Side-chain replacements in a minibinder against a phage protein

Target phage protein: MNEKFWLVLQYPLKSVKGNQRDEWLKNKVMEYLNISLSDAELGYVDGFDMGKCVSDPYKYVLNIFCVITDEQRSIALIKRVLREHRLDYTRIKIATMPFEDGETYTLKYTYKKGVTDFSL

Starting 65-residue minibinder: LRRIPYREYDFNRPPLAIGALRKGAIIYFYGKKAAVLLPAGEWVYLEADSEPEADIEARRFALRQ

The predicted pose of the binder on its target:
């Protein structure tokens, strides 16, 4: 039985709704990840949100939500897909939690070294 | 996570964050409260004991619909 997880791919934003480039990035990342996760039988993209970060009201984020199995393979695939399609992979955080009963996201990957915190 | 009456929402304030699900639901976050617009047009108003709980659980609720 494969355990399911929520996976969040998070980008920083400069405003509640971001700008036109952020919207383009969101649509492309969601499109390519949904295709790639599905083709690899790892999961799918469920949706997104944009706005103030829960832990810091002066930070804005784009959260792209996926439902996945196999955290390690899914994270590796996401990083590869972003790089292969020349999508921004330098400002990302990736966090996961158990799908059914998780209560806290756990940071699993960040491009920037020394970062240890995560909040939606 | 519990349903609350419509009257406990101040729709004149902008939400802190807005989300969308692939099934078409839209979630408006107001701290510990969330307003979910389901694909069929029904509104459901939710409150959690904390902001992190609302953020996580409103999405679970919307997905299960």
């Amino acid at each position: 039985m494969n355990e399911k997880f929520w996976l969040v791919l998070q980008y920083p934003l400069k405003s509640v709704k971001g700008n036109q480039r952020d919207e383009w990035l969101k649509n492309k990342v969601m499109e390519y990840l949904n295709i790639s996760l599905s083709d690899a039988e790892l999961g799918y993209v469920d949706g997104f949100d944009m706005g103030k970060c829960v832990s810091d009201p002066y930070k804005y984020v784009l959260n792209i939500f996926c439902v996945i199995t196999d955290e390690q393979r899914s994270i590796a695939l996401i990083k590869r897909v972003l790089r292969e399609h020349r999508l921004d992979y330098t400002r990302i955080k990736i966090a996961t939690m158990p799908f059914e009963d998780g209560e806290t996201y756990t940071l699993k990957y960040t491009y920037k070294k020394g970062v240890t915190d995560f909040s939606l | 996570l519990r349903r609350i009456p419509y009257r406990e929402y101040d729709f004149n304030r902008p939400p802190l964050a807005i989300g969308a699900l692939r099934k078409g639901a839209i979630i408006y976050f107001y701290g510990k409260k969330a307003a979910v617009l389901l694909p069929a047009g029904e509104w459901v108003y939710l409150e959690a004991d904390s902001e992190p709980e609302a953020d996580i659980e409103a999405r679970r609720f919307a997905l299960r619909q």

The site comprised the target strand running from Y44 to K52 and a neighboring surface that included W6, F65, M97, F99 and Y105. In the starting design, binder residues 16 to 22, mostly in the first strand, paired with that target strand, while the binder helix lay across the neighboring surface. All structures and outcomes below are model-based predictions, and none was tested experimentally. Each candidate was made from and compared with the current lead, initially the starting design.

(1) Given A17R, G19A, L21F and R22S, the candidate was expected to fall far short of the starting design in binding. A17 had rested against target G51, G19 and L21 had grazed the target strand, and R22 had lain along target Y44 and D46. The variant could not be placed reliably, and no single replacement could be blamed.

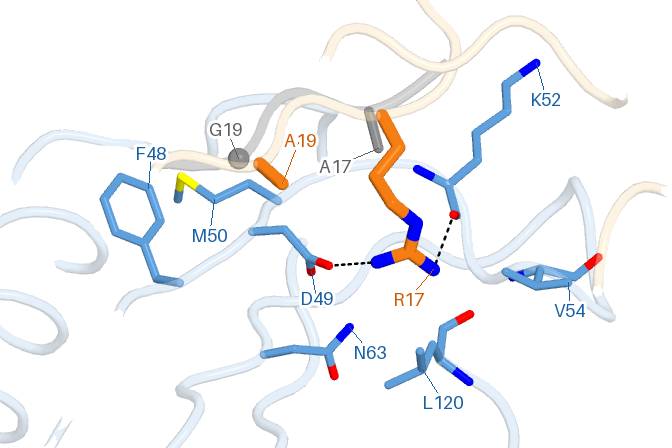
A17R and G19A near target F48, D49, M50 and K52, with old side chains gray, new ones orange and target residues blue. Dashes in these pictures mark polar contacts in a single prediction; only those that persist from model to model count as bonds in the text.

(2) The predicted effect of P52E, in the helix, was strongly favorable for binding. Proline had contacted target V54, whereas glutamate lay against target T104 and hydrogen-bonded to it. Either the new contact or the removal of proline's backbone constraint may have helped in this background. This candidate became the current lead.

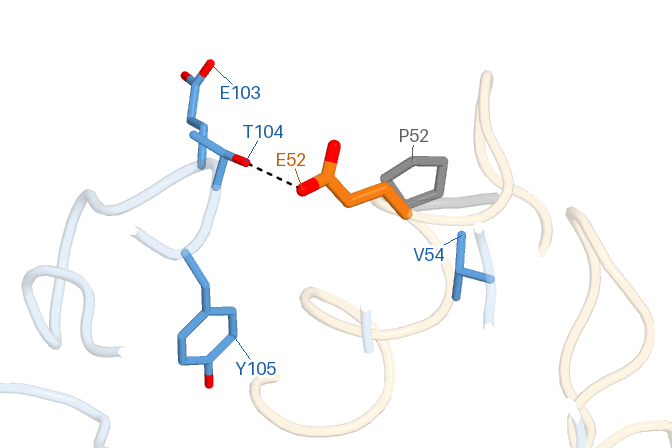
P52E with target V54, E103, T104 and Y105.

(3) For the loop replacement R22Y, the prediction was much poorer binding. Arginine had contacted target Y44 and D46, with a backbone hydrogen bond to the latter. Tyrosine gave no dependable complex, suggesting that a rigid, neutral ring substituted poorly for a flexible cation beside an aspartate.

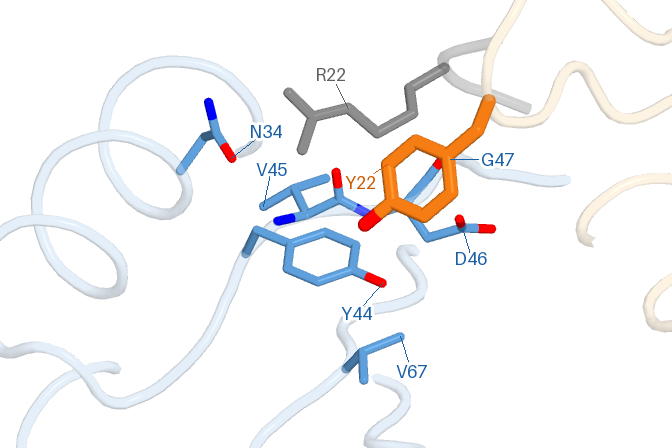
R22Y laid onto the earlier pose, near target N34, Y44 and D46.

(4) When I18R, G19A, R22S and I56R were introduced, binding was predicted to weaken sharply. I18 had paired with the backbone of target M50, G19 and R22 lay farther along the same target strand, and I56 had touched target M97 and Y105. No reliable arrangement emerged. Placing a charge against that hydrophobic pair was one of several possible causes.

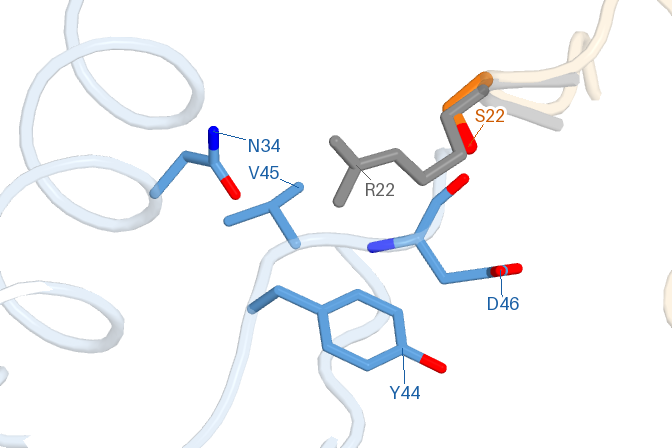
R22S laid onto the earlier pose, near target Y44, V45 and D46.

(5) With L16Y in the first strand, modelled engagement with the target was severely impaired. Leucine had leaned on target K52 and shared a backbone hydrogen bond with it. The variant's placement was uncertain, perhaps because the bulky ring fitted poorly at this end of the strand pairing.

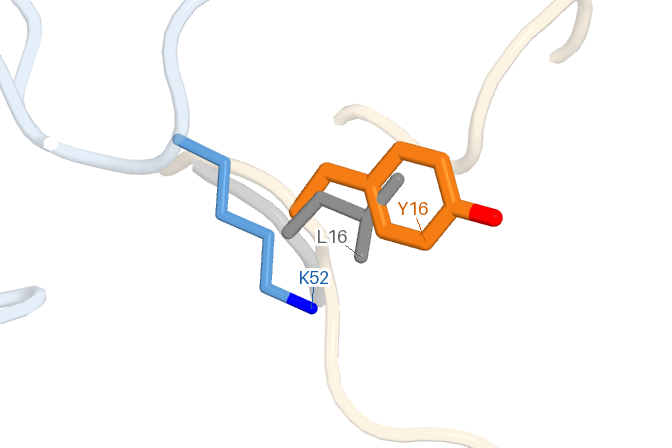
L16Y beside target K52.

(6) Under the combination L16D, E52S, L63F and R64E, interaction with the target was predicted to be favored. D16 kept leucine's contacts with target K52 and added a salt bridge, while F63 retained target W6 and F99 and also reached D46. S52 gave up target T104 and only brushed V54; position 64 had no steady contact before or after. Elsewhere, binder R22 gained a hydrogen bond to target N34, R59 lost contact with target W6, and R60 lost its bond to the target P98 backbone. The charge pair and aromatic contact were plausible contributors, though neither was isolated. This candidate became the current lead, with all four replacements carried forward.

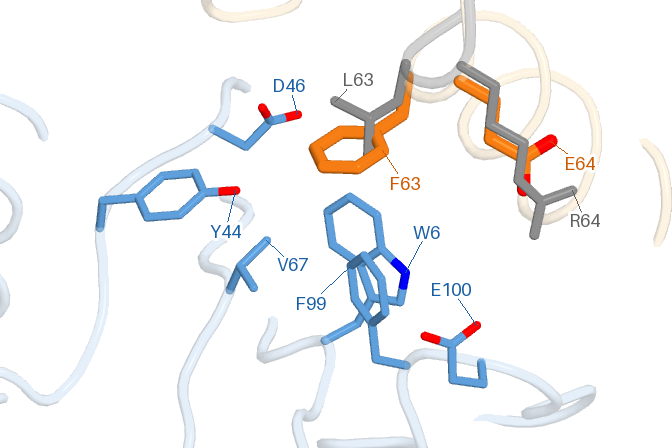
L63F and R64E with target W6, D46, F99 and E100.

(7) Given F63K, the candidate was expected to fall short of the current lead in binding. Lysine kept the contacts with target W6, D46 and F99, adding a hydrogen bond to Y44 and a salt bridge to D46. Binder R59 lost its own bridge to target D46 while gaining contact with W6. Lysine may have competed for the aspartate and suited the aromatic surroundings less well.

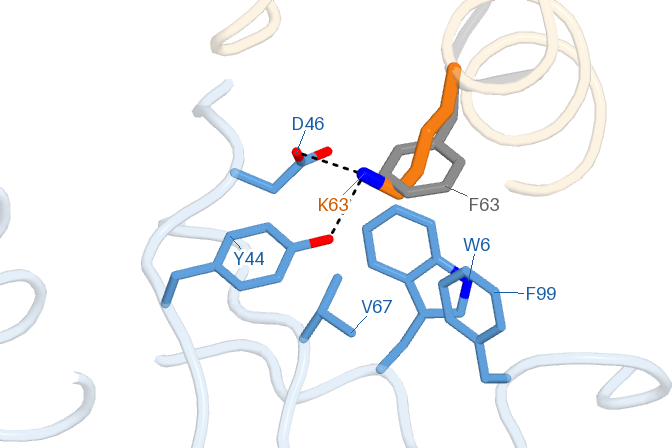
F63K among target W6, Y44, D46 and F99.

(8) The computed effect of S52E was strongly unfavorable for binding. Glutamate exchanged a marginal contact with target V54 for the hydrogen bond to T104, and binder R59 and F63 gained contacts with target W6 and V67, respectively. These contacts did not explain the loss. The contrast with candidate 2 suggested that glutamate's value here depended on the surrounding sequence.

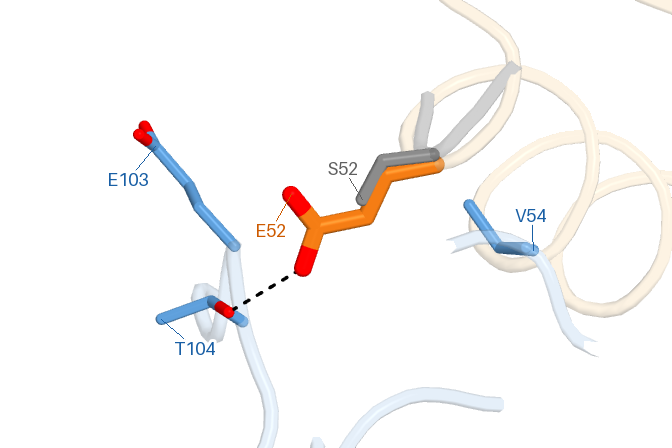
S52E with target V54, E103 and T104.

(9) For R22M, F29Y, E51L and R59M together, the prediction was much poorer binding. R22 had hydrogen-bonded to target N34 and the V45 backbone, and R59 had formed a salt bridge with target D46; F29 and E51 had been peripheral. No credible complex was obtained. Losing both arginines was a likely cause, although the four effects could not be separated.

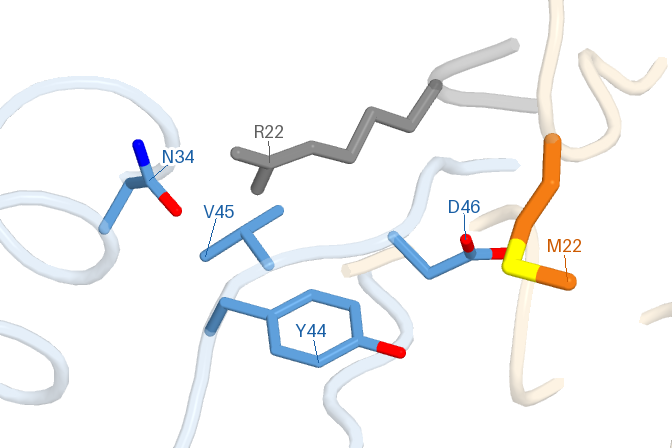
R22M laid onto the earlier pose, near target N34, V45 and D46.

(10) When A20R, E51P, D55L and F63V were introduced, predicted binding stayed about the same. R20 preserved alanine's contacts with target F48, P51 settled against target V54, and L55 kept target L120 but lost V54. V63 retained only target W6, while binder I56 and R59 gained target L120 and W6, respectively. Gains may have offset losses, and the current lead was kept.

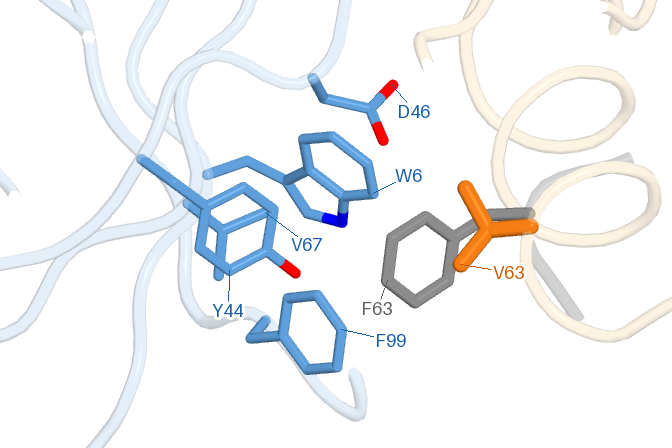
F63V with target W6, D46 and F99.

(11) With the helix replacements I56V, E57Q, R60K and F63L, modelled engagement was greatly impaired. V56 held target M97 but lost Y105, L63 lost target D46, and Q57 lacked glutamate's faint contact with target G102. K60 still bonded to that glycine's backbone. Binder D55 lost target V54, although R59 gained target W6 and a salt bridge to D49. Thinner hydrophobic coverage by the helix may have contributed.

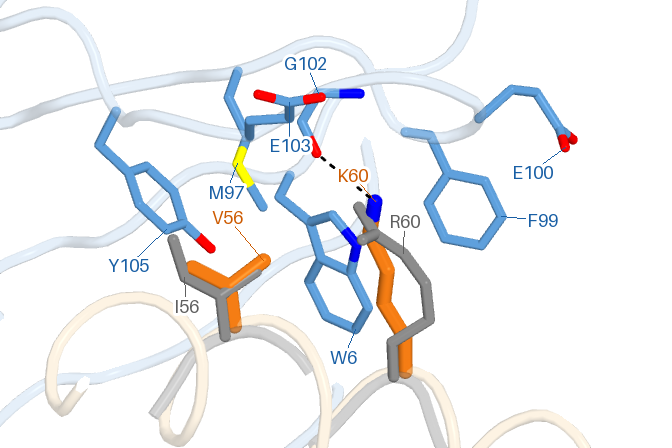
I56V and R60K with target M97, G102 and Y105.

(12) Under A20E, the predicted interaction was essentially unaffected. Like alanine, glutamate lay against target F48 and shared a backbone hydrogen bond with it, so the added charge apparently mattered little. The replacement was not carried forward.

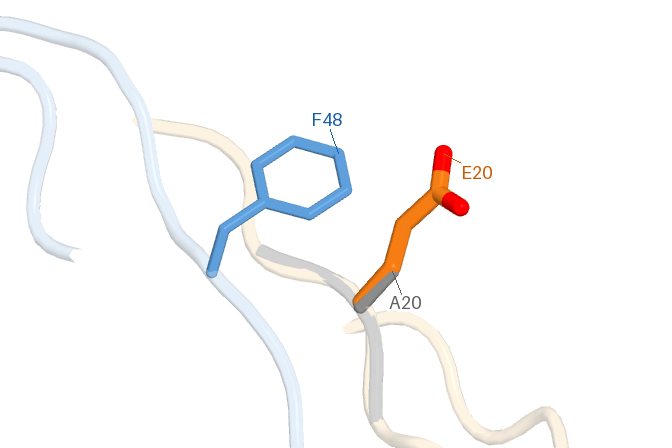
A20E beside target F48.

(13) Given A17P, the candidate was expected to bind far less well than the current lead. Alanine had sat against target G51, and the proline variant could not be positioned with confidence. Proline restricts the backbone and lacks an amide hydrogen, so it probably distorted the binder strand.

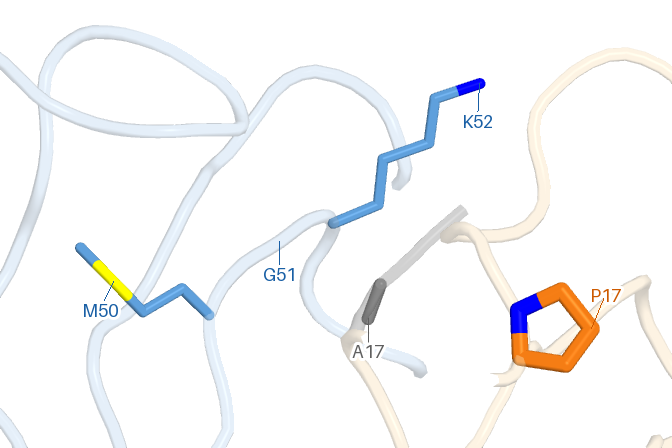
A17P laid onto the earlier pose, near target M50, G51 and K52.

(14) The predicted effect of R59P was highly unfavorable for binding. Arginine had formed a salt bridge with target D46, bonded to the F48 backbone and rested on F65. No trustworthy complex remained. Proline could not supply those polar interactions and probably also disrupted the helix.

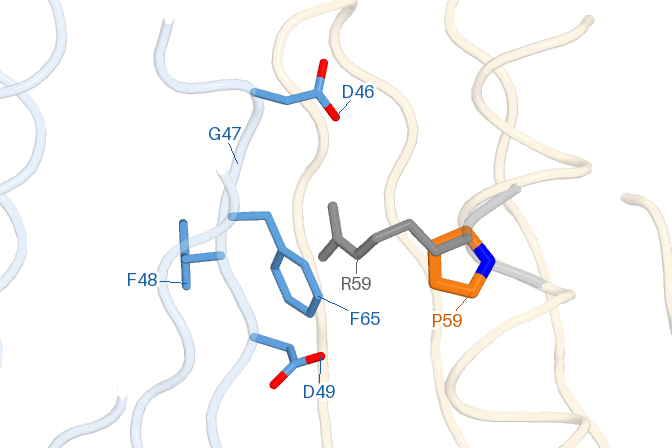
R59P laid onto the earlier pose, near target D46, F48 and F65.

(15) For A20G, the prediction was much poorer binding. Alanine had both touched and hydrogen-bonded to target F48, whereas glycine left the binder without a well-defined placement. Since glutamate and, in combination, arginine were tolerated here, the position seemed to need a side chain to steady the strand or cover the target ring.

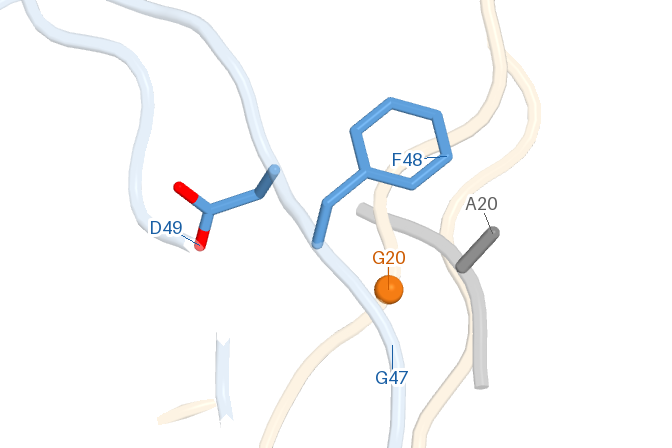
A20G with target G47, F48 and D49.

(16) When D16L, A17E, S52E and R59P were introduced, binding was predicted to weaken greatly. The set removed the side chains that formed salt bridges with target K52 and D46 and put a charge where alanine had met target G51. No reliable pose resulted. S52E and R59P had each been damaging alone, so little could be inferred about the other two.

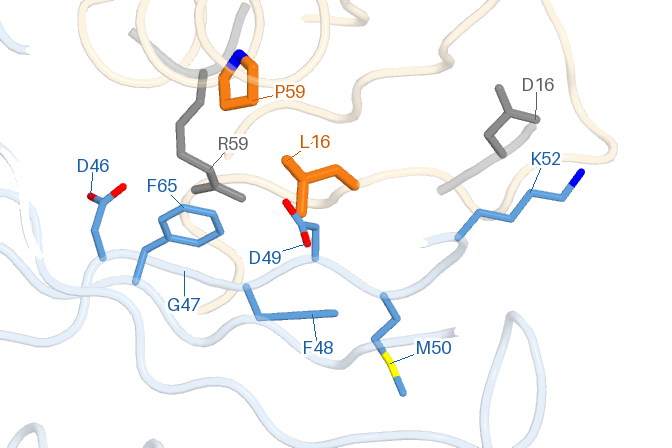
R59P and D16L laid onto the earlier pose, near target D46, K52 and F65.

(17) With G19A alone, modelled engagement was severely impaired. Glycine had only skimmed target F48 and D49, while alanine pressed against D49. Binder R59 gained a salt bridge to that aspartate, and F63 reached target V67. The added contacts did not account for the decline, although the methyl group may have crowded the paired strands.

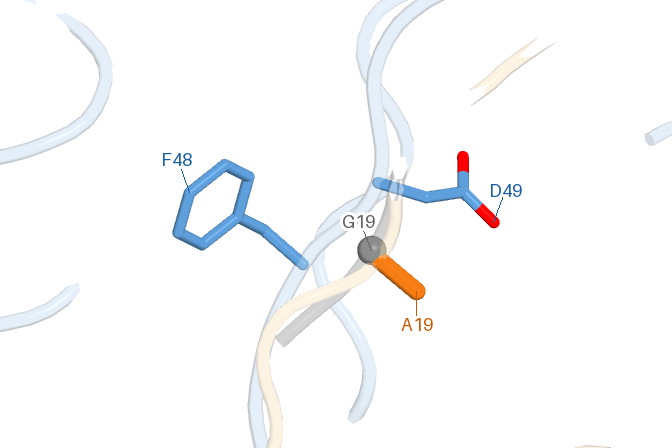
G19A with target F48 and D49.

(18) Under I56A, interaction was predicted to be strongly disfavored. Isoleucine had extended from the helix to target M97 and Y105, and the alanine variant yielded no convincing complex. A methyl group was probably too small to cover this hydrophobic patch.

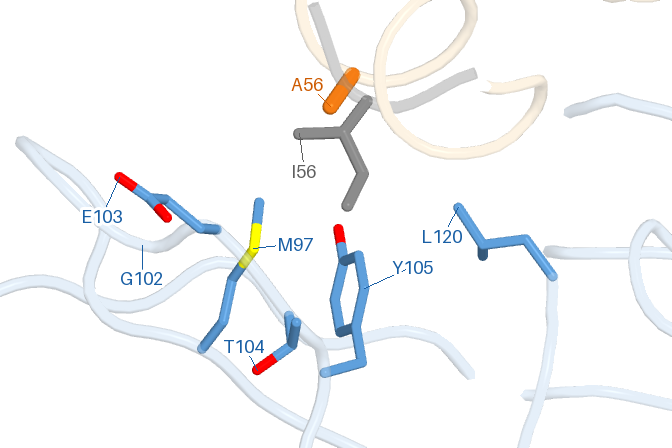
I56A laid onto the earlier pose, near target M97, Y105 and L120.

(19) Given F29L, in the second strand, the candidate was expected to fall far short of the current lead in binding. Phenylalanine had made only glancing contact with target D49, and leucine made no steady contact; binder R59 and F63 gained target W6 and V67, respectively. The interface offered no clear explanation, but the ring may have supported the binder's own fold.

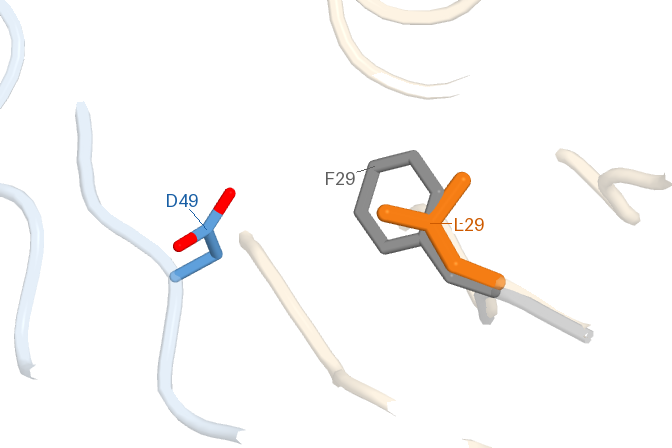
F29L near target D49.

The best design overall was candidate 6, which differed from the start by L16D, P52S, L63F and R64E. It was predicted to bind far better than the starting design, and its interface was modelled with confidence.

Final sequence: LRRIPYREYDFNRPPDAIGALRKGAIIYFYGKKAAVLLPAGEWVYLEADSESEADIEARRFAFEQ

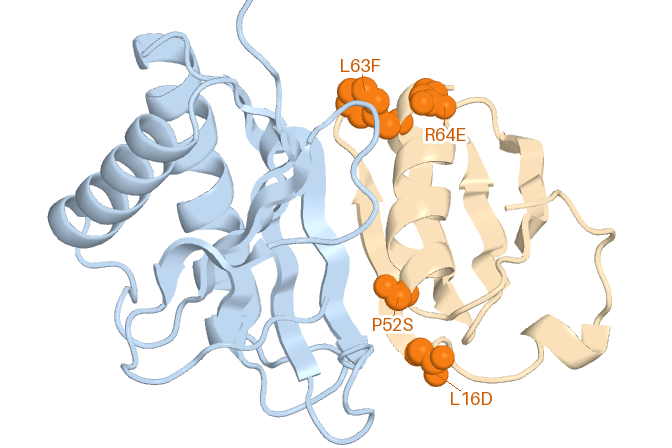
The whole final complex, with the target pale blue, the binder pale orange and side chains that differ from the start as orange spheres.

Overall, the predictions favored a binder whose residues 16, 18, 20 and 22 paired through the backbone with target K52, M50, F48 and D46. Along this segment they favored alanine over proline at 17, glycine at 19, a residue larger than glycine at 20, and arginine at 22 beside target N34, Y44 and D46. On the helix, the preferred design placed isoleucine at 56 against target M97 and Y105, arginine at 59 beside target D46 and F65, and a hydrogen-bond donor at 60 near target G102. Aspartate at 16 complemented target K52, and phenylalanine at 63 suited target W6 and F99, although the two entered as part of a group.

The predictions argued against tyrosine at binder positions 16 or 22, proline at 17 or 59, alanine at 19 or 56, lysine at 63, and leucine in place of F29. Position 52 depended on context, with serine strongly preferred over glutamate in the final background. Additional hydrogen bonds or salt bridges were not in themselves a sign of better predicted binding.